User: The target is a DUF2384 domain-containing protein from Endobacter medicaginis, and the binder is a nanobody. How does the starting design sit on it?

Target sequence: MSTPAASSDTPTDAESAAAVKAVLALMERWQLSDSQQCAVLGIDAAQLAEWRAGRVELRPVDARSLGLLLSIHRSLRMAFTDPERGYAWVRKPNEAFAGRSALNVMCEPGGLERVAAYLAAEIMIQ

Starting nanobody: QVQLVESGGGLVQAGGSLKVSCAASGRPVRFLSWAWFRQAPGKEREFVSGIRVLGDADYADSVKGRFTISRDNTKNTVSLQMDSLKPEDTAVYYCAAAHKNDIGIEYEGSFDYWGQGTQVTVSS

In silico complex, binder last:
């Protein structure tokens, strides 16, 4: 009898560390301050320091946040051939968010889901 | 296939406000990126403002803080609210549109569709 659910549903330590490393690099490309990184990730400064040191323990909510951030990045890479325009998009005032930036929205509870959903819907257009 | 029609131009005194609008006819399959360009007598046409499918907006330095671009995706329209108008804002304002999000919004060559222009005149 095989039990594939554990290995396919639960990331390994290496996969978790890789996801954290990728997201931290992305947030540097987005030019987020430490406090903005904490707000977007939903973690405090101590936890951020641990992740930067490579000491990665993920709650289920953390794995979801990392996945949403990588999905946002993927959507922007599909929408902008110049990656710098995708990085800049996160910080620019945006009419879809009532003049706020996507970054401002991502810092709020539920904001990652809203930005990811917006991009997913718009990417289906082109 | 898509036709653009501008409206809202006119004569206004310096310091005043004016709103120009542009509507795309028909039923485009995809949402549009939009831009406004303007051309004053004896000058080259210049970028004023644009808004991409993903909602991010850009403005020429000369209009930042005074002009606001907005759109309505259900009506396929774009508008430019122009406040604190100056005589140097006098120009024919042209609406432009394209289906793609990833365009150089400030470059005329990025746009597939153009309106015929609406005159904005700012008197001193």
């Amino acid at each position: 009898m095989s039990t594939p659910a554990a290995s396919s549903d639960t990331p390994t330590d290496a996969e978790s560390a890789a996801a954290v490393k990728a997201v931290l690099a992305l947030m540097e490309r987005w030019q987020l301050s430490d406090s903005q990184q904490c707000a977007v990730l939903g973690i405090d400064a101590a936890q951020l320091a641990e992740w930067r040191a490579g000491r990665v323990e993920l709650r289920p909510v953390d794995a979801r946040s990392l996945g949403l951030l990588l999905s946002i990045h993927r959507s922007l890479r599909m929408a902008f051939t110049d990656p710098e325009r995708g990085y800049a998009w996160v910080r620019k005032p945006n009419e879809a968010f009532a003049g706020r930036s996507a970054l401002n929205v991502m810092c709020e509870p539920g904001g990652l889901e809203r930005v990811a959903a917006y991009l997913a819907a718009e990417i289906m257009i082109q | 296939q898509v036709q653009l029609v501008e409206s809202g131009g006119g004569l206004v005194q310096a310091g005043g406000s004016l709103k120009v609008s542009c509507a795309a006819s028909g039923r485009p399959v995809r949402f549009l990126s939009w831009a406004w360009f303007r051309q004053a007598p004896g000058k080259e046409r210049e970028f004023v403002s644009g808004i991409r499918v993903l909602g991010d907006a850009d403005y020429a330095d000369s209009v930042k803080g005074r002009f606001t671009i907005s759109r309505d995706n259900t009506k396929n329209t774009v508008s430019l609210q122009m406040d604190s108008l100056k005589p140097e804002d006098t120009a024919v304002y042209y609406c432009a549109a394209a289906h793609k999000n990833d365009i150089g919004i400030e470059y005329e060559g990025s746009f597939d569709y153009w309106g015929q222009g609406t005159q904005v005149t700012v008197s001193s």

Expert: Every structure and every effect on binding here comes from computation, not experiment. Numbering runs sequentially along each chain, without an antibody scheme.

In the nanobody's CDR2 loop, Leu54 nestles among target Phe80, Trp89, Leu119 and Glu122, while Asp56 and Asp58 form salt bridges with target Lys92. CDR3 meets target Phe80, Thr81 and Arg85, and CDR1 rests against target Ile125. From the nanobody's framework, Arg71 pairs with target Glu95.

User: What happens with tyrosine in place of Asp56 in CDR2, together with aspartate in place of Asn101 in CDR3?

Expert: The mutant comes out behind the start in the prediction. Originally, Asp56 lies against target Trp89 and pairs with Lys92, while Asn101 touches target Phe80. The mutant cannot be placed reliably, so its contacts are unknown. Losing the charge pair may matter, but neither substitution can be singled out.

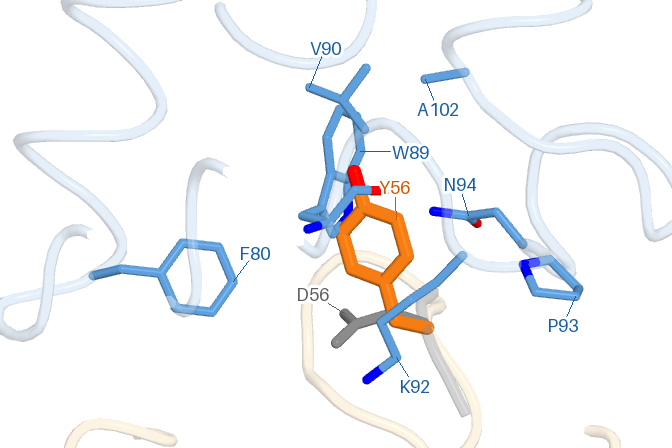
Tyrosine (orange) in place of Asp56 (gray), overlaid on the earlier pose, with target residues including Trp89 and Lys92 in blue. Only one of the repeated predictions is pictured each time, with dashes for its possible hydrogen bonds; some don't hold up in repeat predictions, and the text doesn't count them.

User: And phenylalanine in place of Ile51, in CDR2?

Expert: Predicted affinity is lower than for the start. Ile51 leans on target Glu95, and no dependable arrangement emerges with phenylalanine. The larger, rigid ring may fit poorly there.

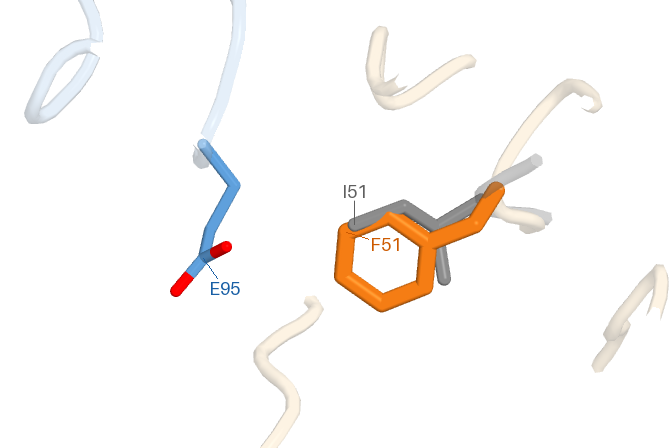
Phenylalanine in place of Ile51, overlaid on the earlier pose beside target Glu95.

User: What about phenylalanine in place of Ile103, in CDR3?

Expert: This falls behind the start in the prediction. Ile103 hydrogen-bonds to target Arg85 through its backbone, which phenylalanine could in principle do too. With the mutant's position uncertain, the contacts do not explain the result.

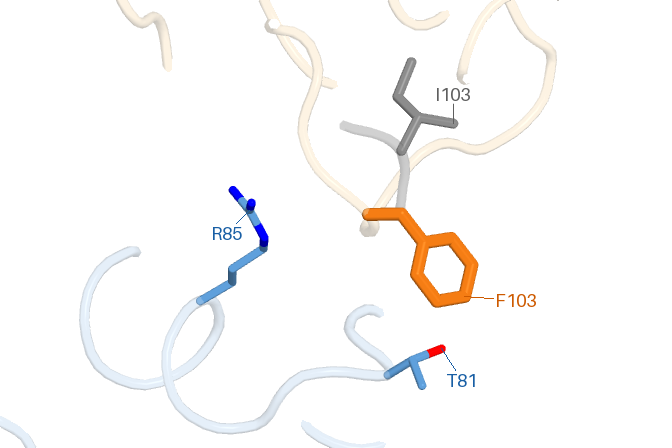
Phenylalanine in place of Ile103, with target Thr81 and Arg85.

User: How does methionine in place of Arg30, in CDR1, fare?

Expert: It has lower predicted affinity than the start. Arg30 rests against target Ile125. Methionine keeps a long, flexible chain and drops the positive charge, but the modelled complex is too uncertain to show why that does worse.

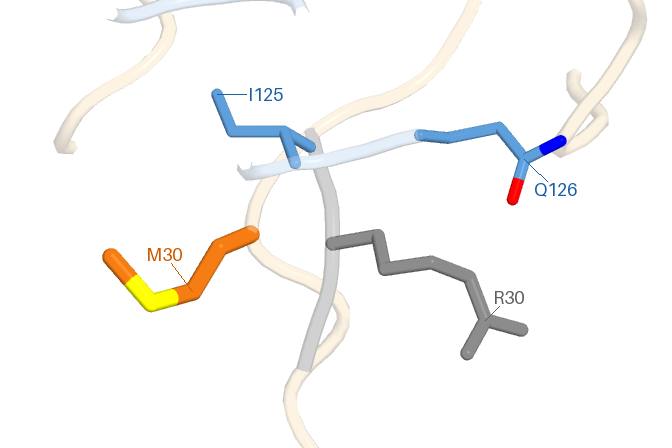
Methionine in place of Arg30, overlaid on the earlier pose near target Ile125 and Gln126.

User: And tryptophan in place of Asp102, in CDR3?

Expert: The prediction puts it behind the start. Asp102 touches target Phe80 and Thr81, hydrogen-bonds to the side chain and backbone of Thr81, and forms a salt bridge with target Arg85. The mutant has no trustworthy placement, plausibly because a bulky, neutral ring cannot reproduce that polar network.

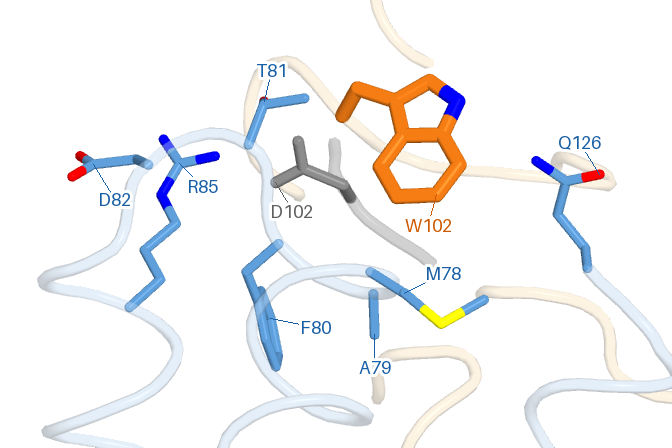
Tryptophan in place of Asp102, overlaid on the earlier pose with target Phe80, Thr81 and Arg85.

User: What does alanine in place of Asp56 do?

Expert: It lowers predicted affinity, so the start remains the best design so far. Alanine cannot form aspartate's salt bridge with target Lys92 and offers less surface to target Trp89. That is a likely cause, although how this mutant sits is unresolved.

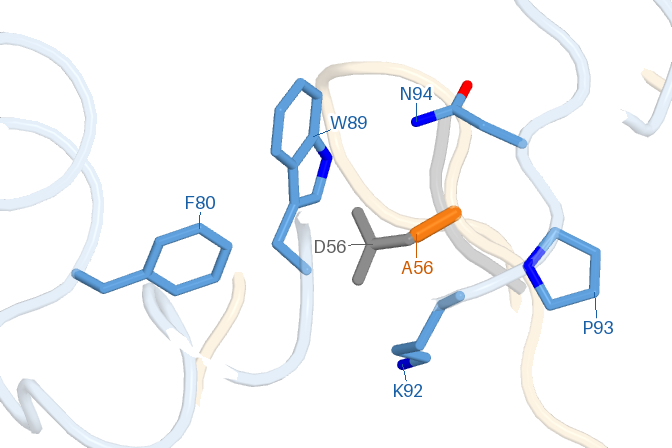
Alanine in place of Asp56, overlaid on the earlier pose near target Trp89 and Lys92.

User: What about leucine in place of Ala57, in CDR2?

Expert: This mutant comes out far ahead in the prediction and becomes the best design so far. Ala57 only grazes target Lys92 and Pro93. Leu57 lies against target Pro93 and Asn94, and its backbone hydrogen-bonds to that of Pro93. Elsewhere, nanobody Arg71 gains a backbone hydrogen bond with target Glu95, while nanobody Arg30 loses contact with target Ile125. The longer nonpolar side chain probably reaches surface that alanine cannot, helping the two backbones settle together.

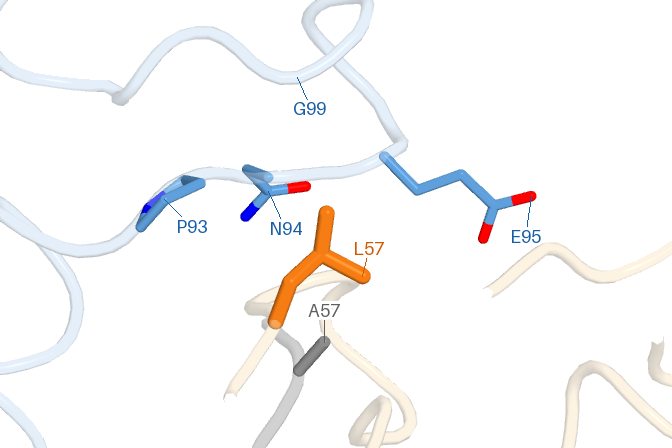
Leucine in place of Ala57, with target Pro93, Asn94 and Glu95.

User: With Leu57 carried forward, what does tyrosine in place of Asp56 do?

Expert: Predicted affinity is far lower than for the best design so far. There, Asp56 still touches target Trp89 and pairs with Lys92, whereas the mutant finds no convincing fit. Tyrosine is unfavorable even as a lone substitution, perhaps because it both removes the charge and adds bulk.

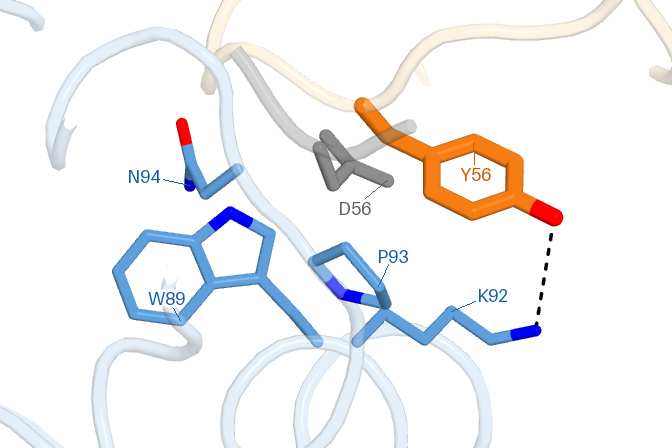
Tyrosine in place of Asp56, with target Trp89, Lys92, Pro93 and Asn94.

User: And alanine in place of Asp56 on this background?

Expert: It comes out behind in the prediction. Ala56 still touches target Lys92, but the salt bridge and the contact with target Trp89 are gone. Nanobody Arg30 also loses a salt bridge with target Glu122, and nanobody Arg71 its backbone hydrogen bond with target Glu95. Merely touching the lysine seems insufficient.

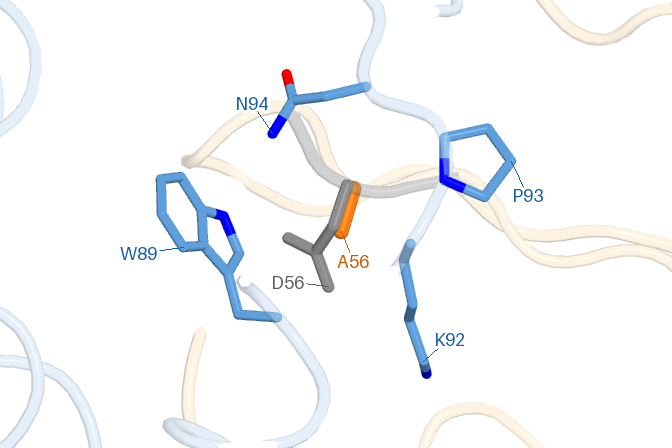
Alanine in place of Asp56, with target Trp89 and Lys92.

User: How about phenylalanine in place of Gly55, in CDR2?

Expert: The prediction leaves it far behind the best design so far. Gly55 makes a backbone-to-backbone hydrogen bond with target Glu95, and the mutant's contacts cannot be assigned with confidence. Glycine allows close approach and unusual backbone angles, either of which a large ring could disrupt.

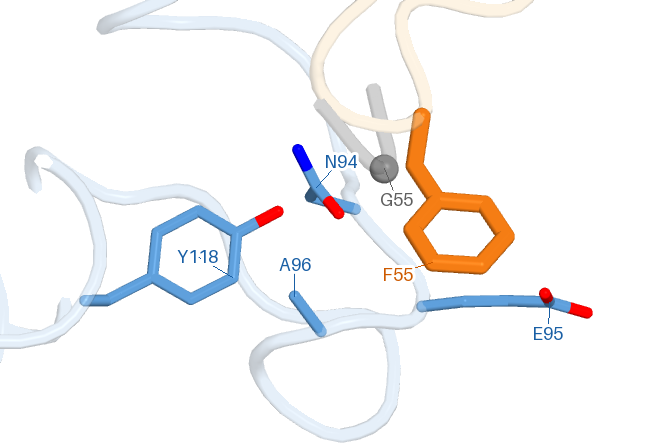
Phenylalanine in place of Gly55, with target Asn94, Glu95 and Tyr118.

User: What happens with asparagine in place of Leu57?

Expert: Predicted affinity is much lower, so Leu57 stays. Leucine covers target Pro93 and Asn94, while the asparagine mutant has no reliable orientation. Asparagine is roughly similar in size but polar. Taken with alanine's showing, this suggests the position needs a sizeable nonpolar surface.

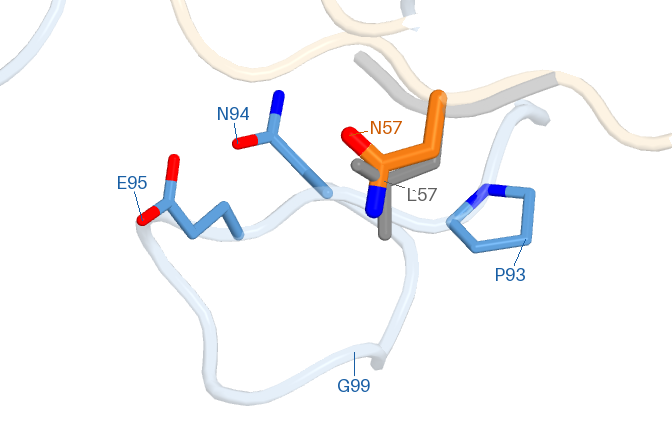
Asparagine in place of Leu57, overlaid on the earlier pose near target Pro93 and Asn94.

User: And leucine in place of Phe31 in CDR1, with proline in place of Gly104 in CDR3?

Expert: The pair comes out ahead in the prediction, and both join Leu57 in the best design so far. Leu31 contacts target Ile125 as phenylalanine does, and Pro104, like glycine, only brushes target Arg85. These contacts do not explain the gain. Proline might stiffen CDR3, or leucine might fit more neatly, but neither is tested alone.

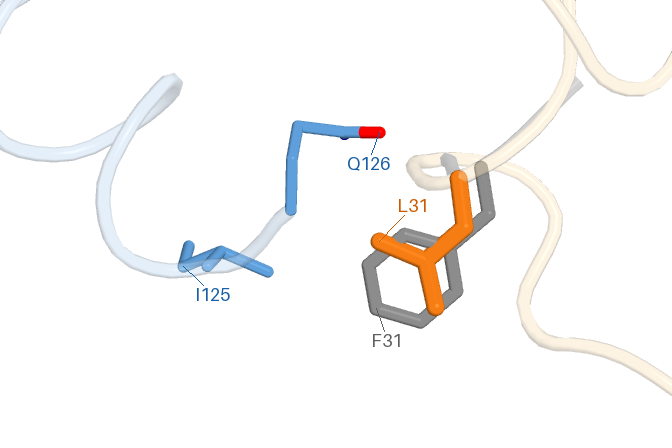
Leucine in place of Phe31, with target Ile125 and Gln126.

User: From that design, what does tryptophan in place of Asp102 give?

Expert: It gives far lower predicted affinity. Aspartate's hydrogen bonds to target Thr81, its salt bridge with Arg85 and its contact with Phe80 all disappear, and Trp102 merely skims target Ala79 and Thr81. This site appears to suit a compact, negatively charged hydrogen-bond acceptor.

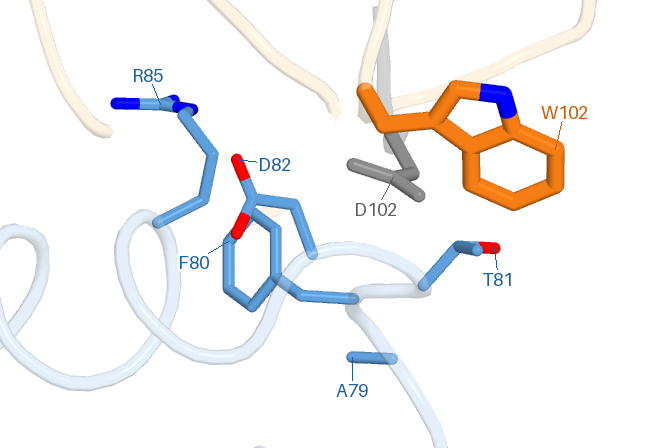
Tryptophan in place of Asp102, with target Ala79, Phe80, Thr81 and Arg85.

User: What about glutamine in place of Arg52, in CDR2?

Expert: Predicted affinity is about the same, and Arg52 is retained. Arginine touches target Phe80 but sits near the like charges of target Arg85 and Lys92, while glutamine makes no lasting contact. Nanobody Ile103 gains a backbone hydrogen bond to target Arg85. Meanwhile, nanobody Asn101 loses target Phe80, and nanobody Asp102 loses its packing and side-chain hydrogen bond with target Thr81. Relief from repulsion may be offset by the lost contacts.

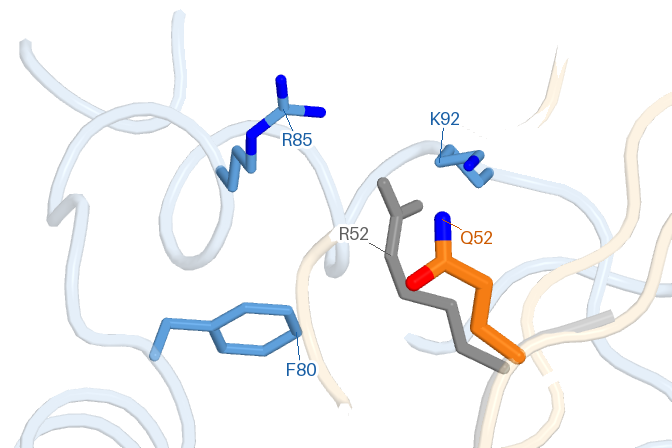
Glutamine in place of Arg52, with target Phe80, Arg85 and Lys92.

User: And valine in place of Leu54, in CDR2?

Expert: The mutant comes out roughly level in the prediction, so Leu54 remains. Valine keeps the contacts with target Phe80, Trp89 and Leu119, and the backbone hydrogen bonds to target Trp89, Asn94 and Tyr118. It no longer reaches target Glu122, while nanobody Asn101 gains a hydrogen bond to the backbone of target Ala79. Either branched nonpolar residue seems to satisfy this hydrophobic patch.

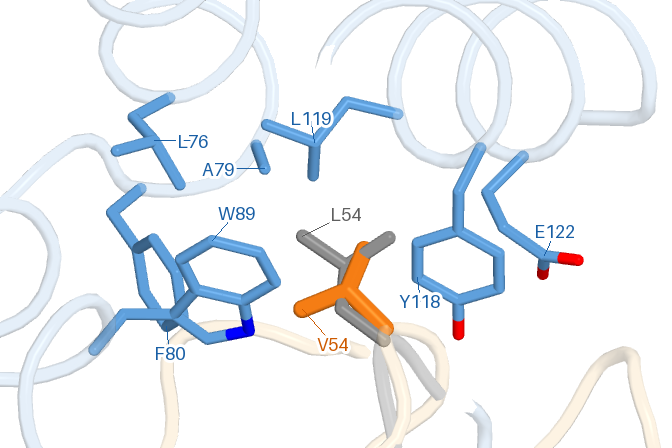
Valine in place of Leu54, with target Phe80, Trp89, Leu119 and Glu122.

User: How does isoleucine in place of Asp56 fare?

Expert: It trails the best design so far in the prediction. Ile56 touches both target Trp89 and Lys92, as aspartate does, but cannot form the salt bridge. On the nanobody, Asp58 also loses its bridge to target Lys92, Arg71 its backbone hydrogen bond with target Glu95, and Asn101 its contact with target Phe80. New contacts from nanobody Val53 to target Phe80 and nanobody Asp102 to target Arg85 apparently do not compensate. The shortcoming shared with alanine and tyrosine is probably the missing negative charge.

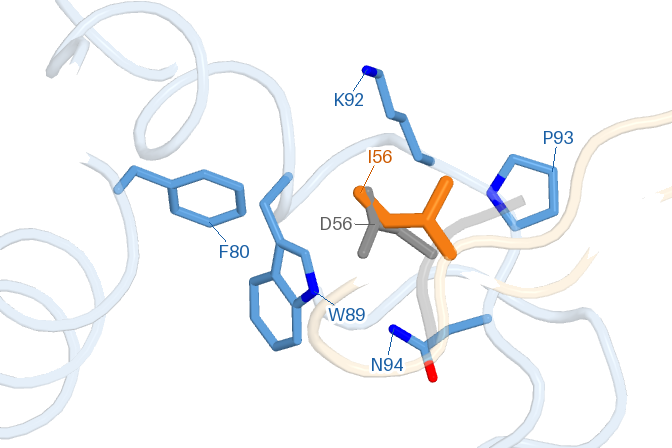
Isoleucine in place of Asp56, with target Phe80, Trp89 and Lys92.

User: What about glutamine in place of Val53 in CDR2, together with tryptophan in place of Asp102?

Expert: Together they come out far behind in the prediction. Gln53, like valine, has only glancing contact with target Tyr118, Glu122 and Gln126. Trp102 does lie against target Phe80 and Thr81 here, but lacks aspartate's hydrogen bonds and salt bridge. Nanobody Asn101 trades contact with target Phe80 for a hydrogen bond to the backbone of target Ala79. Tryptophan alone causes a large predicted loss on this background, so it could account for the result, leaving glutamine's effect unknown.

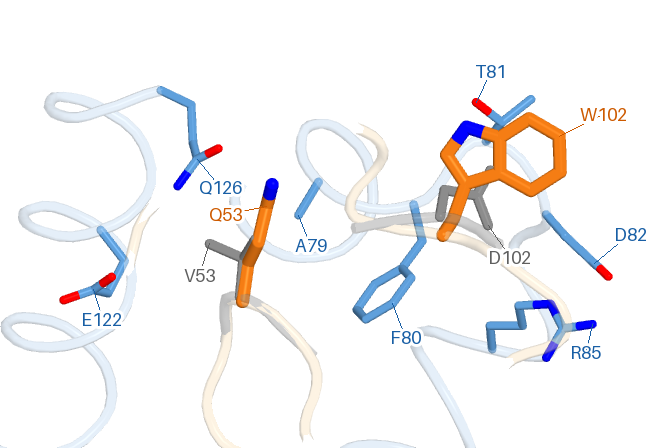
Tryptophan in place of Asp102 and glutamine in place of Val53, with target Phe80, Thr81, Arg85, Glu122 and Gln126.

User: And isoleucine in place of Asn101, in CDR3?

Expert: Predicted affinity is higher, making this the best design so far. Asn101 touches target Phe80, whereas Ile101 settles against target Ala79 and Gln126. Nanobody Asp102 loses its packing against target Thr81 but keeps the hydrogen bonds. A branched nonpolar side chain plausibly suits the alanine's methyl group and the carbon stretch of the glutamine.

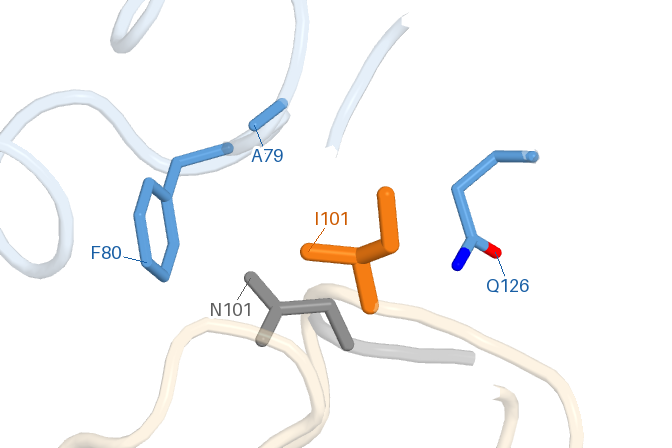
Isoleucine in place of Asn101, with target Ala79, Phe80 and Gln126.

User: Which design is best overall?

Expert: It is the one with leucine in place of Phe31, leucine in place of Ala57, isoleucine in place of Asn101 and proline in place of Gly104. Its predicted affinity is far higher than the start's and its interface is confidently modelled, though whether it really binds is unknown.

Final nanobody: QVQLVESGGGLVQAGGSLKVSCAASGRPVRLLSWAWFRQAPGKEREFVSGIRVLGDLDYADSVKGRFTISRDNTKNTVSLQMDSLKPEDTAVYYCAAAHKIDIPIEYEGSFDYWGQGTQVTVSS

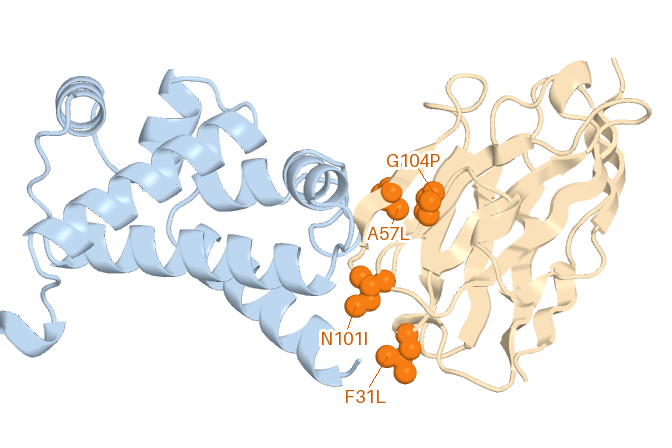
The whole final complex, with the target pale blue, the nanobody pale orange and the side chains that differ from the start as orange spheres.

User: So what does this target want from a binder?

Expert: The predictions favor an interface carried by CDR2 and supported by CDR3. In CDR2, that means leucine or valine at 54 against target Phe80, Trp89 and Leu119, glycine at 55 beside target Glu95, aspartate at 56 for target Lys92, and leucine at 57 over target Pro93 and Asn94. Nanobody Asp58 and Arg71 add salt bridges, though neither is varied.

In CDR3, they favor isoleucine at 101 against target Ala79 and Gln126, and aspartate at 102 for target Thr81 and Arg85. Nanobody Leu31 and Pro104 are supported only as a pair, and position 52 accepts arginine or glutamine.

They disfavor giving up the nanobody's aspartates at 56 and 102, even when the replacement still touches the target, and putting alanine or asparagine at 57 or phenylalanine at 55. On the starting design, phenylalanine at 51 or 103 and methionine at 30 also lower predicted affinity. Added nonpolar surface is favored at 57 and 101, with the neighboring charge pairs left intact.